User: The target is a CheW-like domain-containing protein from Spirochaetota, and the binder is a 92-residue minibinder. Structures and binding outcomes alike are predictions computed from modelled complexes, not measurements.
Target sequence: MEKKENFFSSLQIVCFKIGSEEYGIDILQVQEILKLPKVTKLPKSKPYIMGVIDLRGKVLPIVDLSRRFNMESSTVPENRRAIVVNFSGKRVGLGIDSVSHVIKVNSNDIEPPPPVVRGISGKYIVGIAKKDEGFVVILDINQLFSAEELGAL
Starting binder, the first template: GEYYYEEFTDEDVEIIRRLAESFGIEDFDIEILGEDLLLTAKGASYEVLREFANLFPYARVFSADGDDDDDDDDDDYEARLVLLPYDEDEDQ

Backbone model:
């Protein structure tokens, strides 16, 4: 019978854009993708927190990834998307410009991140996957939020 | 101006309360103390409070070990979160 001996060595990546640059998240961390609904402001939150949304009775924060990474992404209100991810048993929405496609990447085709990529510290990056044109920066969701606490002290 | 100071409103408290509940923070009280907002949680883990505080740039989480006392309030864990209206690391 056929089997895939390196089944756990391939990764499915949800690809999305911030501006003209492409990023990815492990699909196993993605709970759902939705059109960004009306966001309620969260008082006194960090500048990159757009606010909160009510998703089926549960409130979750929405992070503006373009502001989180200090990018000059222009606002596109009607076409913005949110990727809901799991973080430490909680849900967080990632506000993005658009969702592209899901790709499958072998772990051997994922290069370790350099210290900085596109202005983003490599500690927030799982790796870089090459495509036909350009590359996808794969984000580490767990590090993205944990590093904020370490930076606070 | 470089900063604006806004007091917490009742609507602000309600939003923060609902978000705290969604983070799994239960058995807590919220008080408005001047320009600050104090959240006191009994039984919530320190890690959960720090994750919640990470949404705010001017938040601090205090230990629940009760100074020099011998656990006057001996719940498993008690922690306090202060949401401040401005960055204390600024040169003001």
């Amino acid at each position: 019978m056929e089997k895939k001996e390196n089944f756990f060595s391939s990764l499915q990546i949800v690809c999305f854009k911030i501006g003209s640059e492409e990023y990815g998240i492990d699909i196993l961390q993605v709970q759902e993708i939705l059109k960004l609904p009306k966001v309620t402001k969260l008082p006194k939150s960090k500048p990159y927190i757009m606010g909160v949304i009510d998703l089926r009775g549960k409130v979750l924060p929405i992070v503006d990834l373009s502001r989180r990474f200090n990018m000059e992404s222009s606002t596109v209100p009607e076409n913005r998307r949110a990727i809901v991810v799991n973080f430490s048993g909680k849900r967080v929405g990632l506000g993005i410009d658009s969702v592209s496609h899901v790709i499958k990447v072998n772990s051997n085709d994922i290069e370790p991140p350099p210290p900085v990529v596109r202005g983003i510290s490599g500690k927030y990056i799982v790796g870089i996957a090459k495509k036909d044109e350009g590359f996808v920066v794969i984000l580490d969701i767990n590090q993205l939020f944990s590093a904020e606490e370490l930076g606070a002290l | 101006g470089e900063y604006y100071y806004e007091e917490f409103t009742d609507e602000d408290v309600e939003i923060i309360r609902r978000l705290a509940e969604s983070f799994g923070i239960e058995d807590f009280d919220i008080e408005i103390l001047g320009e600050d907002l104090l959240l006191t949680a009994k039984g919530a883990s320190y890690e959960v409070l720090r994750e919640f505080a990470n949404l705010f740039p001017y938040a601090r989480v205090f230990s629940a070990d009760g100074d020099d006392d011998d656990d006057d309030d001996d719940d498993d864990y008690e922690a306090r979160l202060v949401l401040l209206p401005y960055d204390e690391d600024e040169d003001q």
The first mutation is F23W. Phe23 sits on the binder's helix 1 and packs on the target's Pro61 and Lys90. Is binding to the target preserved, improved, or reduced following F23W?

Expert: Improved, and by a large margin in the predictions, so F23W joins the template. Trp23 keeps Pro61 and Lys90 and adds the target's Val92. Nearby, the binder's Leu19 picks up Pro61 and its Glu51 picks up Phe87, while Ile15 loses Thr40. The likely reason is size: a broader aromatic side chain can cover more of this largely nonpolar patch.

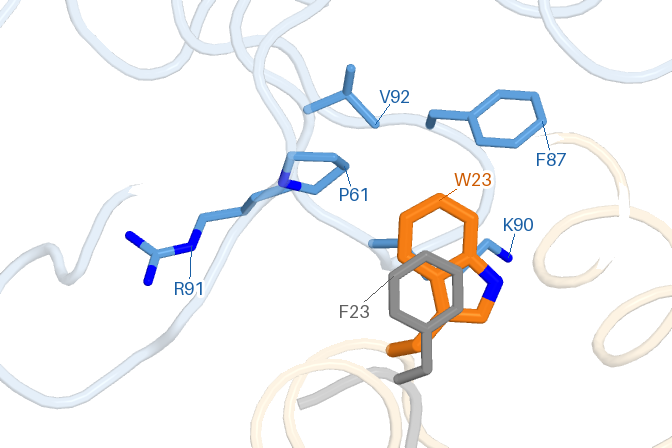
Close-up of F23W, with the old side chain in gray, the new one in orange and target residues Pro61, Phe87, Lys90, Arg91 and Val92 in blue. Only one of the repeated predictions is pictured each time, with dashes for its possible hydrogen bonds; the text goes by what most predictions agree on, which may be fewer bonds.

User: Now P57E, in the loop after helix 2. Pro57 packs on the target's Ser45 and Lys46. Would P57E be considered an affinity-maturing change?

Expert: Yes, it is predicted to mature affinity, and the template now carries it alongside F23W. Glu57 forms a backbone-to-backbone hydrogen bond with the target's Lys44 and packs on Pro47. The neighboring Phe56 gives up its contacts with Lys44 and Ser45, so the change is a trade. A plausible reason is that proline limits backbone hydrogen bonding, and replacing it frees this stretch to pair with the target's loop.

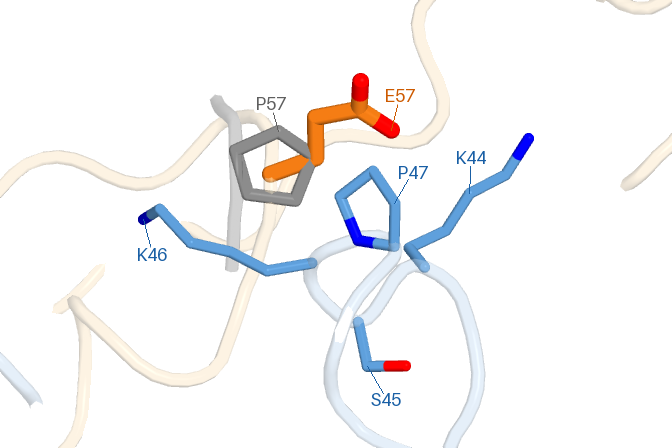
Close-up of P57E beside target residues Lys44, Ser45, Lys46 and Pro47.

User: The next round tries P85S. Pro85 is in a binder loop and has no steady contact with the target. Classify the effect of P85S on interface affinity: enhancing, neutral, or detrimental?

Expert: Neutral, as predicted, so the template keeps Pro85. Ser85 does gain something on paper, a hydrogen bond from its backbone to the target's Lys44. The binder's Glu6 already makes a backbone hydrogen bond to that same lysine, so a second one may add little.

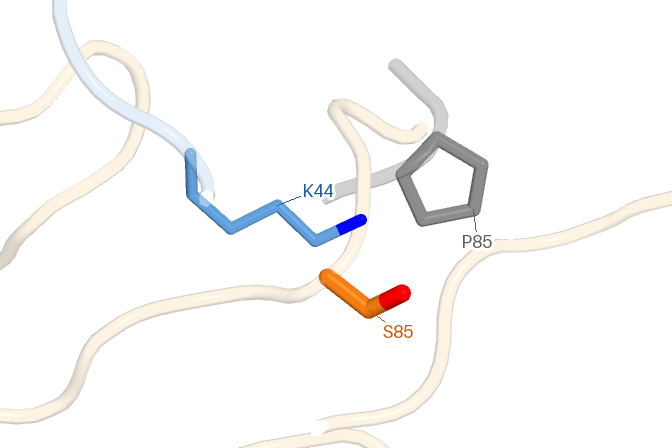
Close-up of P85S near target residue Lys44, with the old binder laid onto the new pose.

User: What about N54S, on helix 2? Asn54 makes two hydrogen bonds: its backbone bonds to the target's Lys46, and its side chain bonds to the backbone of Phe145. What is the expected binding outcome of N54S?

Expert: Probably unchanged binding, and Asn54 stays in the template. Ser54 keeps the backbone bond to Lys46, but its shorter side chain no longer bonds to Phe145. The binder's Phe8 also loses its contact with Pro43. Since the prediction hardly moves, the side-chain bond to Phe145 seems to contribute little, and the retained backbone bond may matter more.

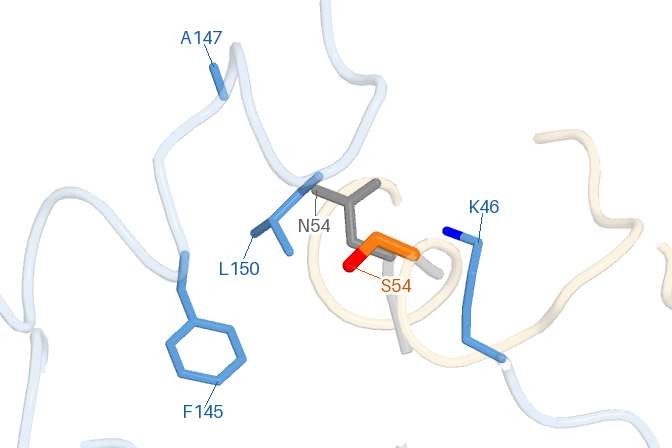
Close-up of N54S with target residues Lys46, Phe145, Ala147 and Leu150.

User: Back to helix 1 for S22W. Ser22 packs on the target's Val59, and its side chain hydrogen-bonds to that residue's backbone. Is binding preserved, improved, or reduced following S22W?

Expert: Reduced, according to the prediction, so the template retains Ser22. Trp22 touches more of the target, packing on Lys58, Val59, Leu60 and Arg91, yet the hydrogen bond to Val59 is gone. The extra bulk apparently doesn't repay the loss of that small, polar fit. More contacts need not mean a better predicted binder.

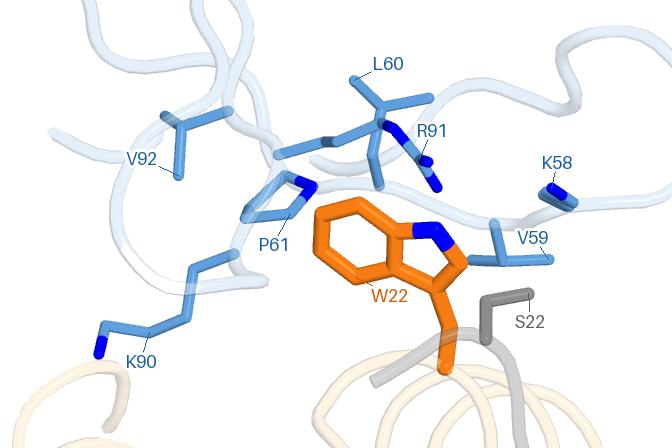
Close-up of S22W among target residues Lys58, Val59, Leu60, Pro61, Lys90, Arg91 and Val92.

User: One helical turn or so along sits Asp12, which packs on the target's Pro43. Would D12E be considered an affinity-maturing change?

Expert: No, affinity is predicted to stay flat, and Asp12 remains. Glu12 still packs on Pro43, and the binder's Phe56 regains a contact with Lys44. Both side chains carry a negative charge and differ only by a short stretch of chain, which probably explains why so little changes.

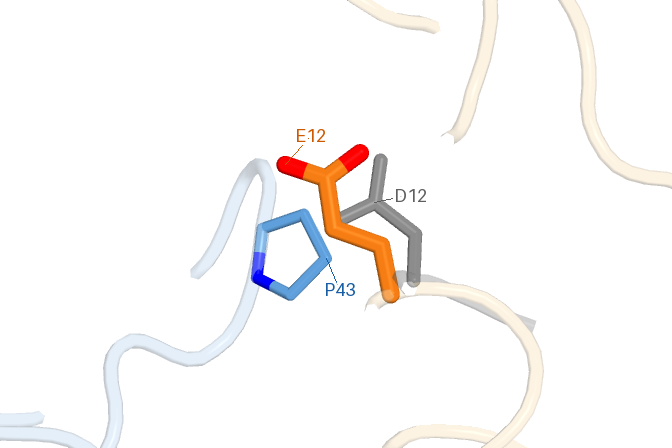
Close-up of D12E against target residue Pro43.

User: In this round the mutation is L83T, on the binder's strand 4. Leu83 makes no steady contact with the target. Classify its effect on interface affinity: enhancing, neutral, or detrimental?

Expert: Neutral is the prediction, and the template is unchanged. Thr83 only grazes the target's Lys44. With nothing much to lose and almost nothing gained, a flat result is what one would expect from a position at the fringe of the interface.

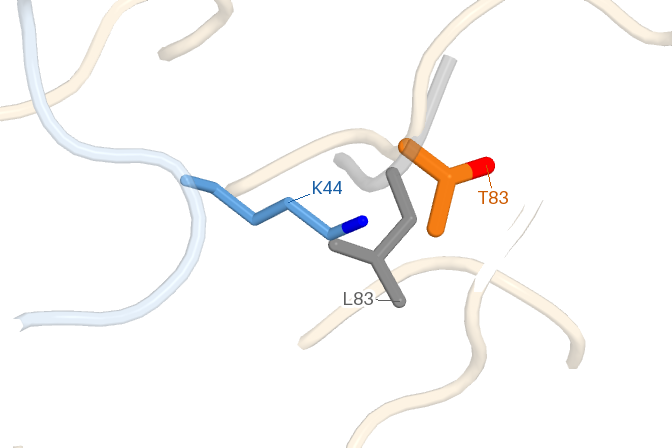
Close-up of L83T near target residue Lys44.

User: Leu19 looks more central. From helix 1 it packs on the target's Leu42, Val52, Val59 and Leu60. What is the expected binding outcome of L19Y?

Expert: Probably diminished binding, with a large predicted drop, so Leu19 stays. Tyr19 holds on to Leu42 and Val59 and reaches Pro61, but loses Val52 and Leu60. On helix 2, Asn54 loses its side-chain bond to the backbone of Phe145 and contacts Leu150 instead, while Leu55 lets go of Phe145. The likely problem is that a larger side chain with a polar hydroxyl suits this greasy patch less well than leucine.

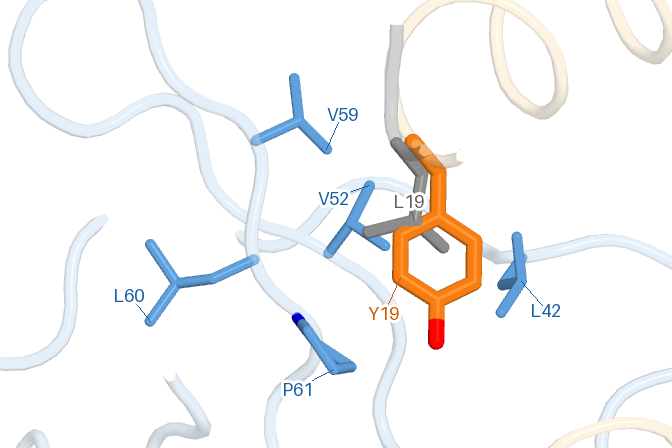
Close-up of L19Y among target residues Leu42, Val52, Val59, Leu60 and Pro61.

User: Then E51I, on helix 2. Glu51 forms a salt bridge with the target's Lys90. Is binding preserved, improved, or reduced once isoleucine takes its place?

Expert: Preserved, by the prediction, and the template keeps Glu51. Ile51 gives up the salt bridge and packs on the target's Phe87. Around it, Ser22 gains Lys58, Trp23's side chain hydrogen-bonds to the backbone of Arg91, and Asn54 gains Leu150, while Leu19 loses Val52. Nonpolar contact may be standing in for the lost charge pairing, leaving no clear net gain.

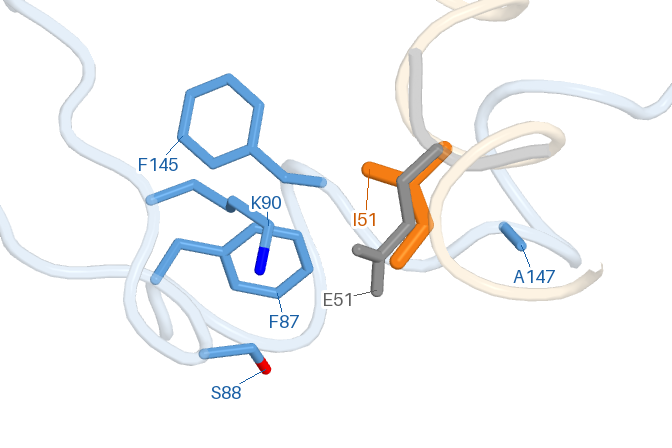
Close-up of E51I with target residues Phe87, Ser88, Lys90, Phe145 and Ala147.

User: Position 57 comes up again, this time as E57S. Glu57 has its backbone-to-backbone hydrogen bond with the target's Lys44 and packs on Pro47. Would E57S be considered affinity-maturing?

Expert: No, the predicted affinity stays flat, and Glu57 remains. Ser57 keeps the backbone bond with Lys44, and its side chain bonds to the backbone of Ser45. It no longer packs on Pro47, though Phe56 regains Lys44. That serine does about as well as glutamate fits the idea that the freed backbone matters more here than the negative charge.

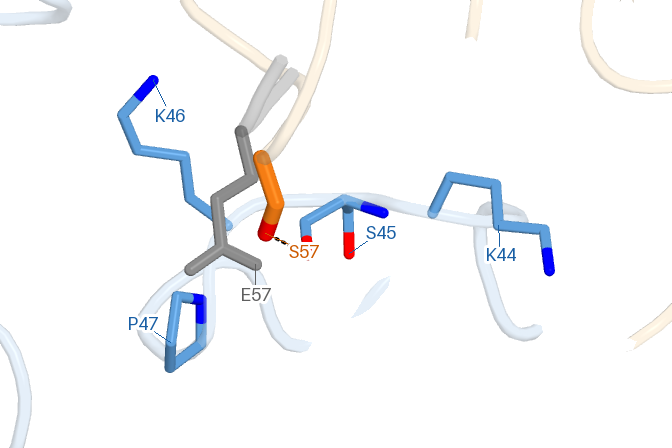
Close-up of E57S beside target residues Lys44, Ser45, Lys46 and Pro47.

User: L84Y is next, on strand 4 of the binder, where Leu84 has no steady contact with the target. How would you classify it: enhancing, neutral, or detrimental?

Expert: Enhancing, in the prediction, so the template becomes the design with F23W, P57E and L84Y. The contacts don't explain why. Tyr84 merely grazes the target's Lys44, and no other contact is seen to change. Any benefit might come from within the binder itself, but nothing here shows that.

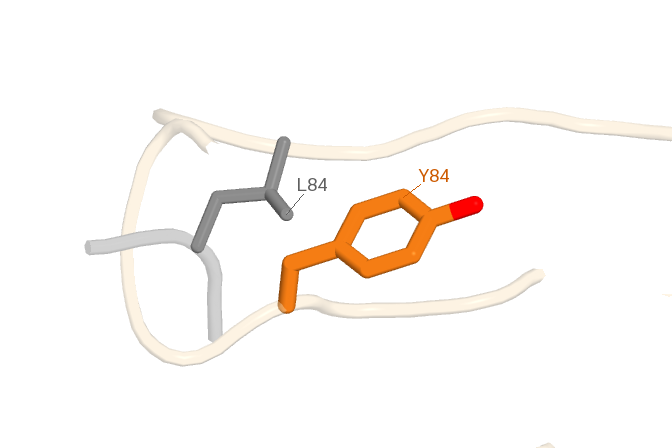
Close-up of L84Y, with the old binder laid onto the new pose and no target residue close enough to be drawn.

User: With Tyr84 in place, E51I is tried a second time. Glu51 packs on the target's Lys90 and forms a salt bridge with it. What is the expected binding outcome of E51I in this template?

Expert: Probably unchanged binding, as before, and Glu51 stays. Ile51 packs on the target's Phe87 and Ala147. The binder's Val48 picks up Lys90, Arg50 picks up Ala147, and Trp23 again bonds through its side chain to the backbone of Arg91. Leu19 again loses Val52. The same exchange of charge for nonpolar contact seems to balance out in both templates.

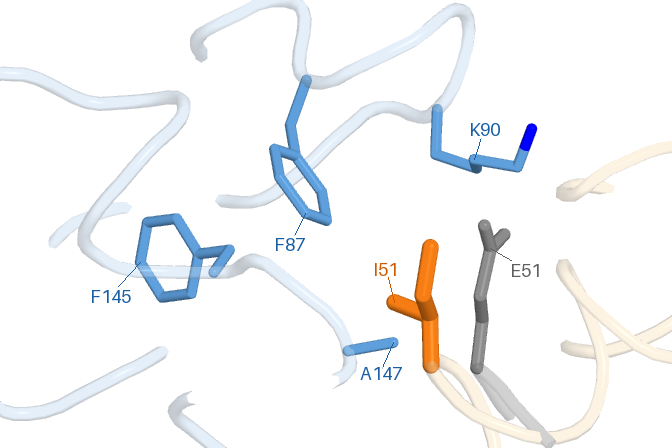
Close-up of E51I in the template carrying L84Y, with target residues Phe87, Lys90, Phe145 and Ala147.

User: Let's look at I16R. Ile16 is on helix 1 and packs on the target's Pro43. Is binding preserved, improved, or reduced following this mutation?

Expert: Reduced, and the predicted loss is large, so Ile16 stays. Arg16 packs on the target's Leu42, and its side chain bonds to the backbone of Pro43. Elsewhere Phe56 gains Ser45, but Asp12 loses Pro43, Leu19 loses Leu42, and Asn54 loses its backbone bond to Lys46. A long, positively charged side chain is probably a poor substitute for a compact, greasy one here, even with a new hydrogen bond.

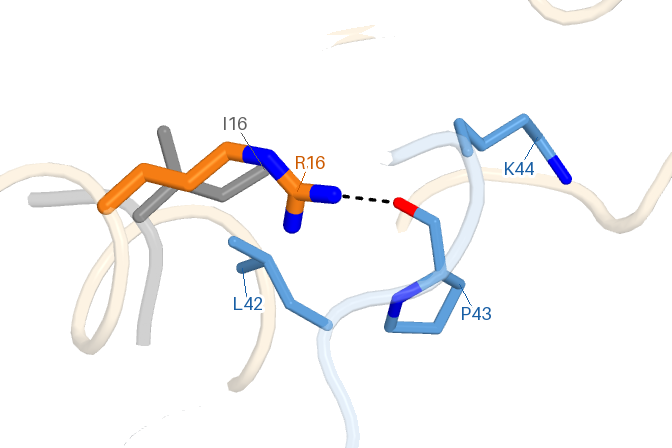
Close-up of I16R against target residues Leu42, Pro43 and Lys44.

User: Far from all that is Asp68, in a binder loop with no steady target contact. Would D68E be considered an affinity-maturing change?

Expert: No, affinity is expected to stay flat, and Asp68 is kept. Glu68 makes no steady contact either. The charge is the same and the site lies away from the target, so there is little reason for binding to shift.

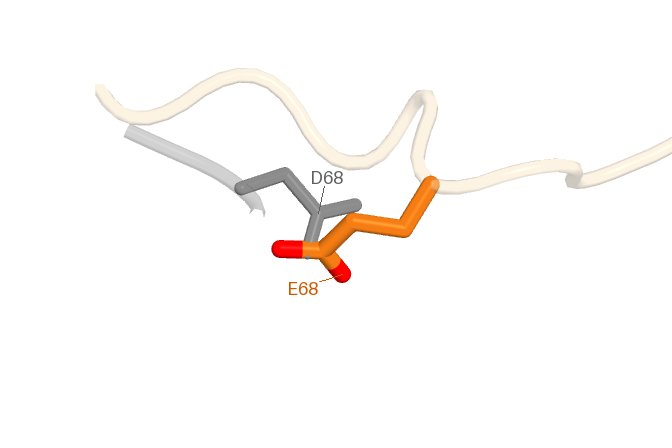
Close-up of D68E, with the old binder laid onto the new pose and no target residue close enough to be drawn.

User: This round returns to position 85 with P85K. In the present template, Pro85 just grazes the target's Lys44. Enhancing, neutral, or detrimental for interface affinity?

Expert: Detrimental, by prediction, and Pro85 remains. Lys85 packs on Lys44 and bonds to it through its backbone, but Glu6 loses its own backbone bond to that residue. Serine made a similar backbone bond here without a predicted penalty, so the added positive charge beside a target lysine is the likelier culprit.

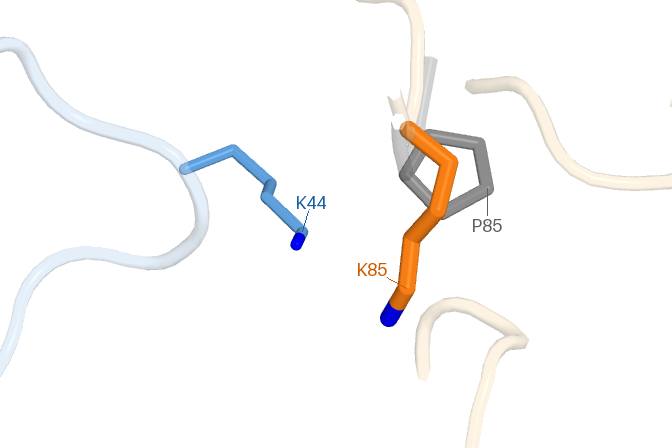
Close-up of P85K beside target residue Lys44.

User: Now Phe56, in the loop after helix 2, where it packs on the target's Leu42. What is the expected binding outcome of F56P?

Expert: Probably diminished binding, with a large predicted fall, so the template keeps Phe56. The model doesn't settle on a trustworthy placement for this variant, which leaves no new contacts to interpret. Proline does remove the aromatic ring that covered Leu42, and that may be part of the trouble.

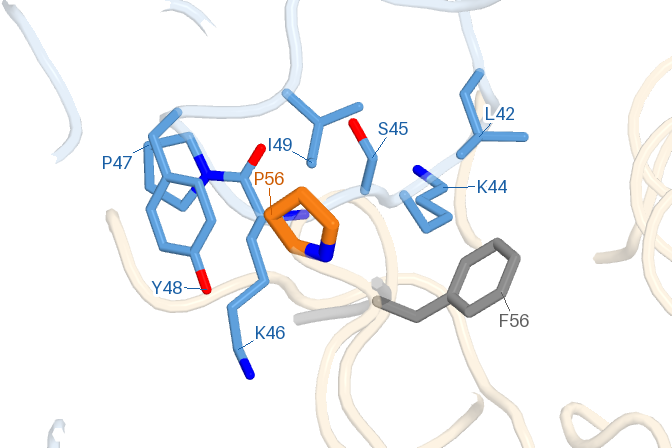
Close-up of F56P laid onto the earlier design's pose, with target residues Leu42, Lys44, Ser45, Lys46, Pro47, Tyr48 and Ile49.

User: And a gentler swap at the same site, F56H, which keeps a ring over the target's Leu42? Is binding preserved, improved, or reduced?

Expert: Reduced, in the prediction, though less severely than with proline, and Phe56 stays. His56 still packs on Leu42, but Asn54 loses its backbone bond to the target's Lys46. Histidine's ring is more polar than phenylalanine's, which probably makes it a weaker partner for a leucine.

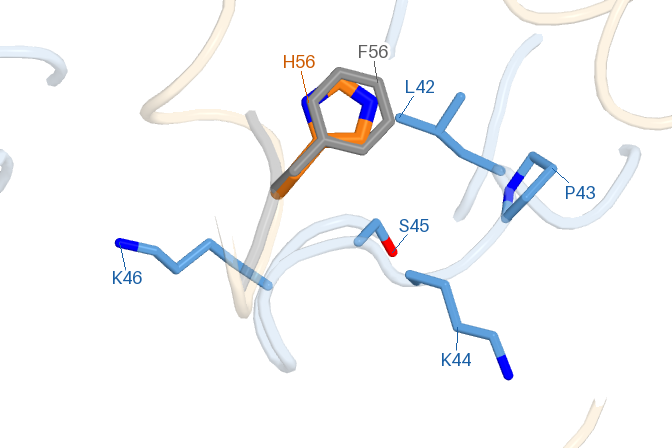
Close-up of F56H with target residues Leu42, Pro43, Lys44, Ser45 and Lys46.

User: R18K goes back to helix 1. Arg18 forms a salt bridge with the target's Asp54 and packs on Val59. Would R18K be considered affinity-maturing?

Expert: No, predicted affinity stays flat, and Arg18 is retained. Lys18 loses the salt bridge and only skims Val59, while Ile15 gains Pro43. Lysine keeps the positive charge near Asp54, which may soften the loss, and the modelled salt bridge may be worth less than it looks.

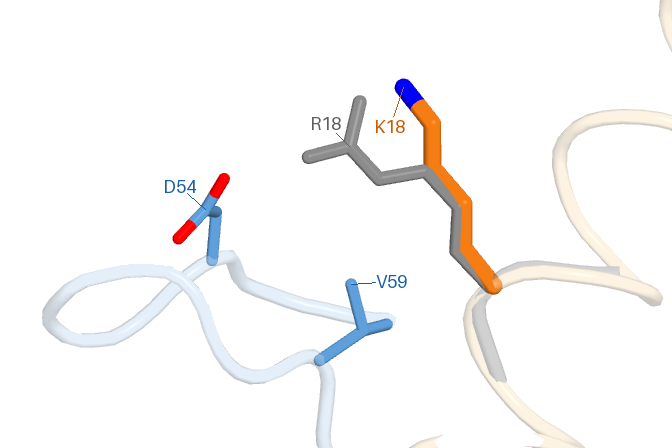
Close-up of R18K near target residues Asp54 and Val59.

User: Which design is the best at the end, and what does this target want from a binder?

Expert: The best is the template with F23W, P57E and L84Y, predicted to bind far better than the starting design.
Final binder sequence: GEYYYEEFTDEDVEIIRRLAESWGIEDFDIEILGEDLLLTAKGASYEVLREFANLFEYARVFSADGDDDDDDDDDDYEARLVLYPYDEDEDQ

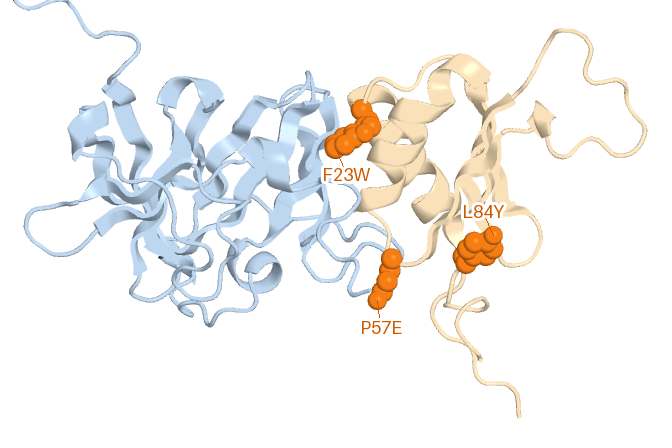
The whole final complex, with the target in pale blue, the binder in pale orange and the side chains that differ from the start shown as orange spheres.

The predictions favor a greasy face on helix 1, set against the target's Leu42, Pro43, Val52, Val59, Leu60 and Pro61. Position 23 wants a large aromatic, with tryptophan preferred to phenylalanine. Position 19 wants leucine rather than tyrosine, and position 16 a compact nonpolar side chain rather than arginine. Bulk isn't welcome everywhere: position 22 favors small, polar serine over tryptophan.

After helix 2, position 56 wants phenylalanine, since both proline and histidine are predicted to weaken binding. Position 57 does better without proline; glutamate and serine come out alike, and both pair with the backbone of Lys44. Near that lysine, avoid adding positive charge at position 85, where proline and serine are both tolerated.

Other contacts look more forgiving. Glutamate or isoleucine serves at position 51, asparagine or serine at 54, aspartate or glutamate at 12, and arginine or lysine at 18. Tyrosine at position 84 is favored for reasons the contacts don't reveal, so it is a weaker guide to other designs. The wider lesson is to match the character of each patch rather than count contacts: several variants gained contacts or hydrogen bonds and were still predicted to bind no better, or worse.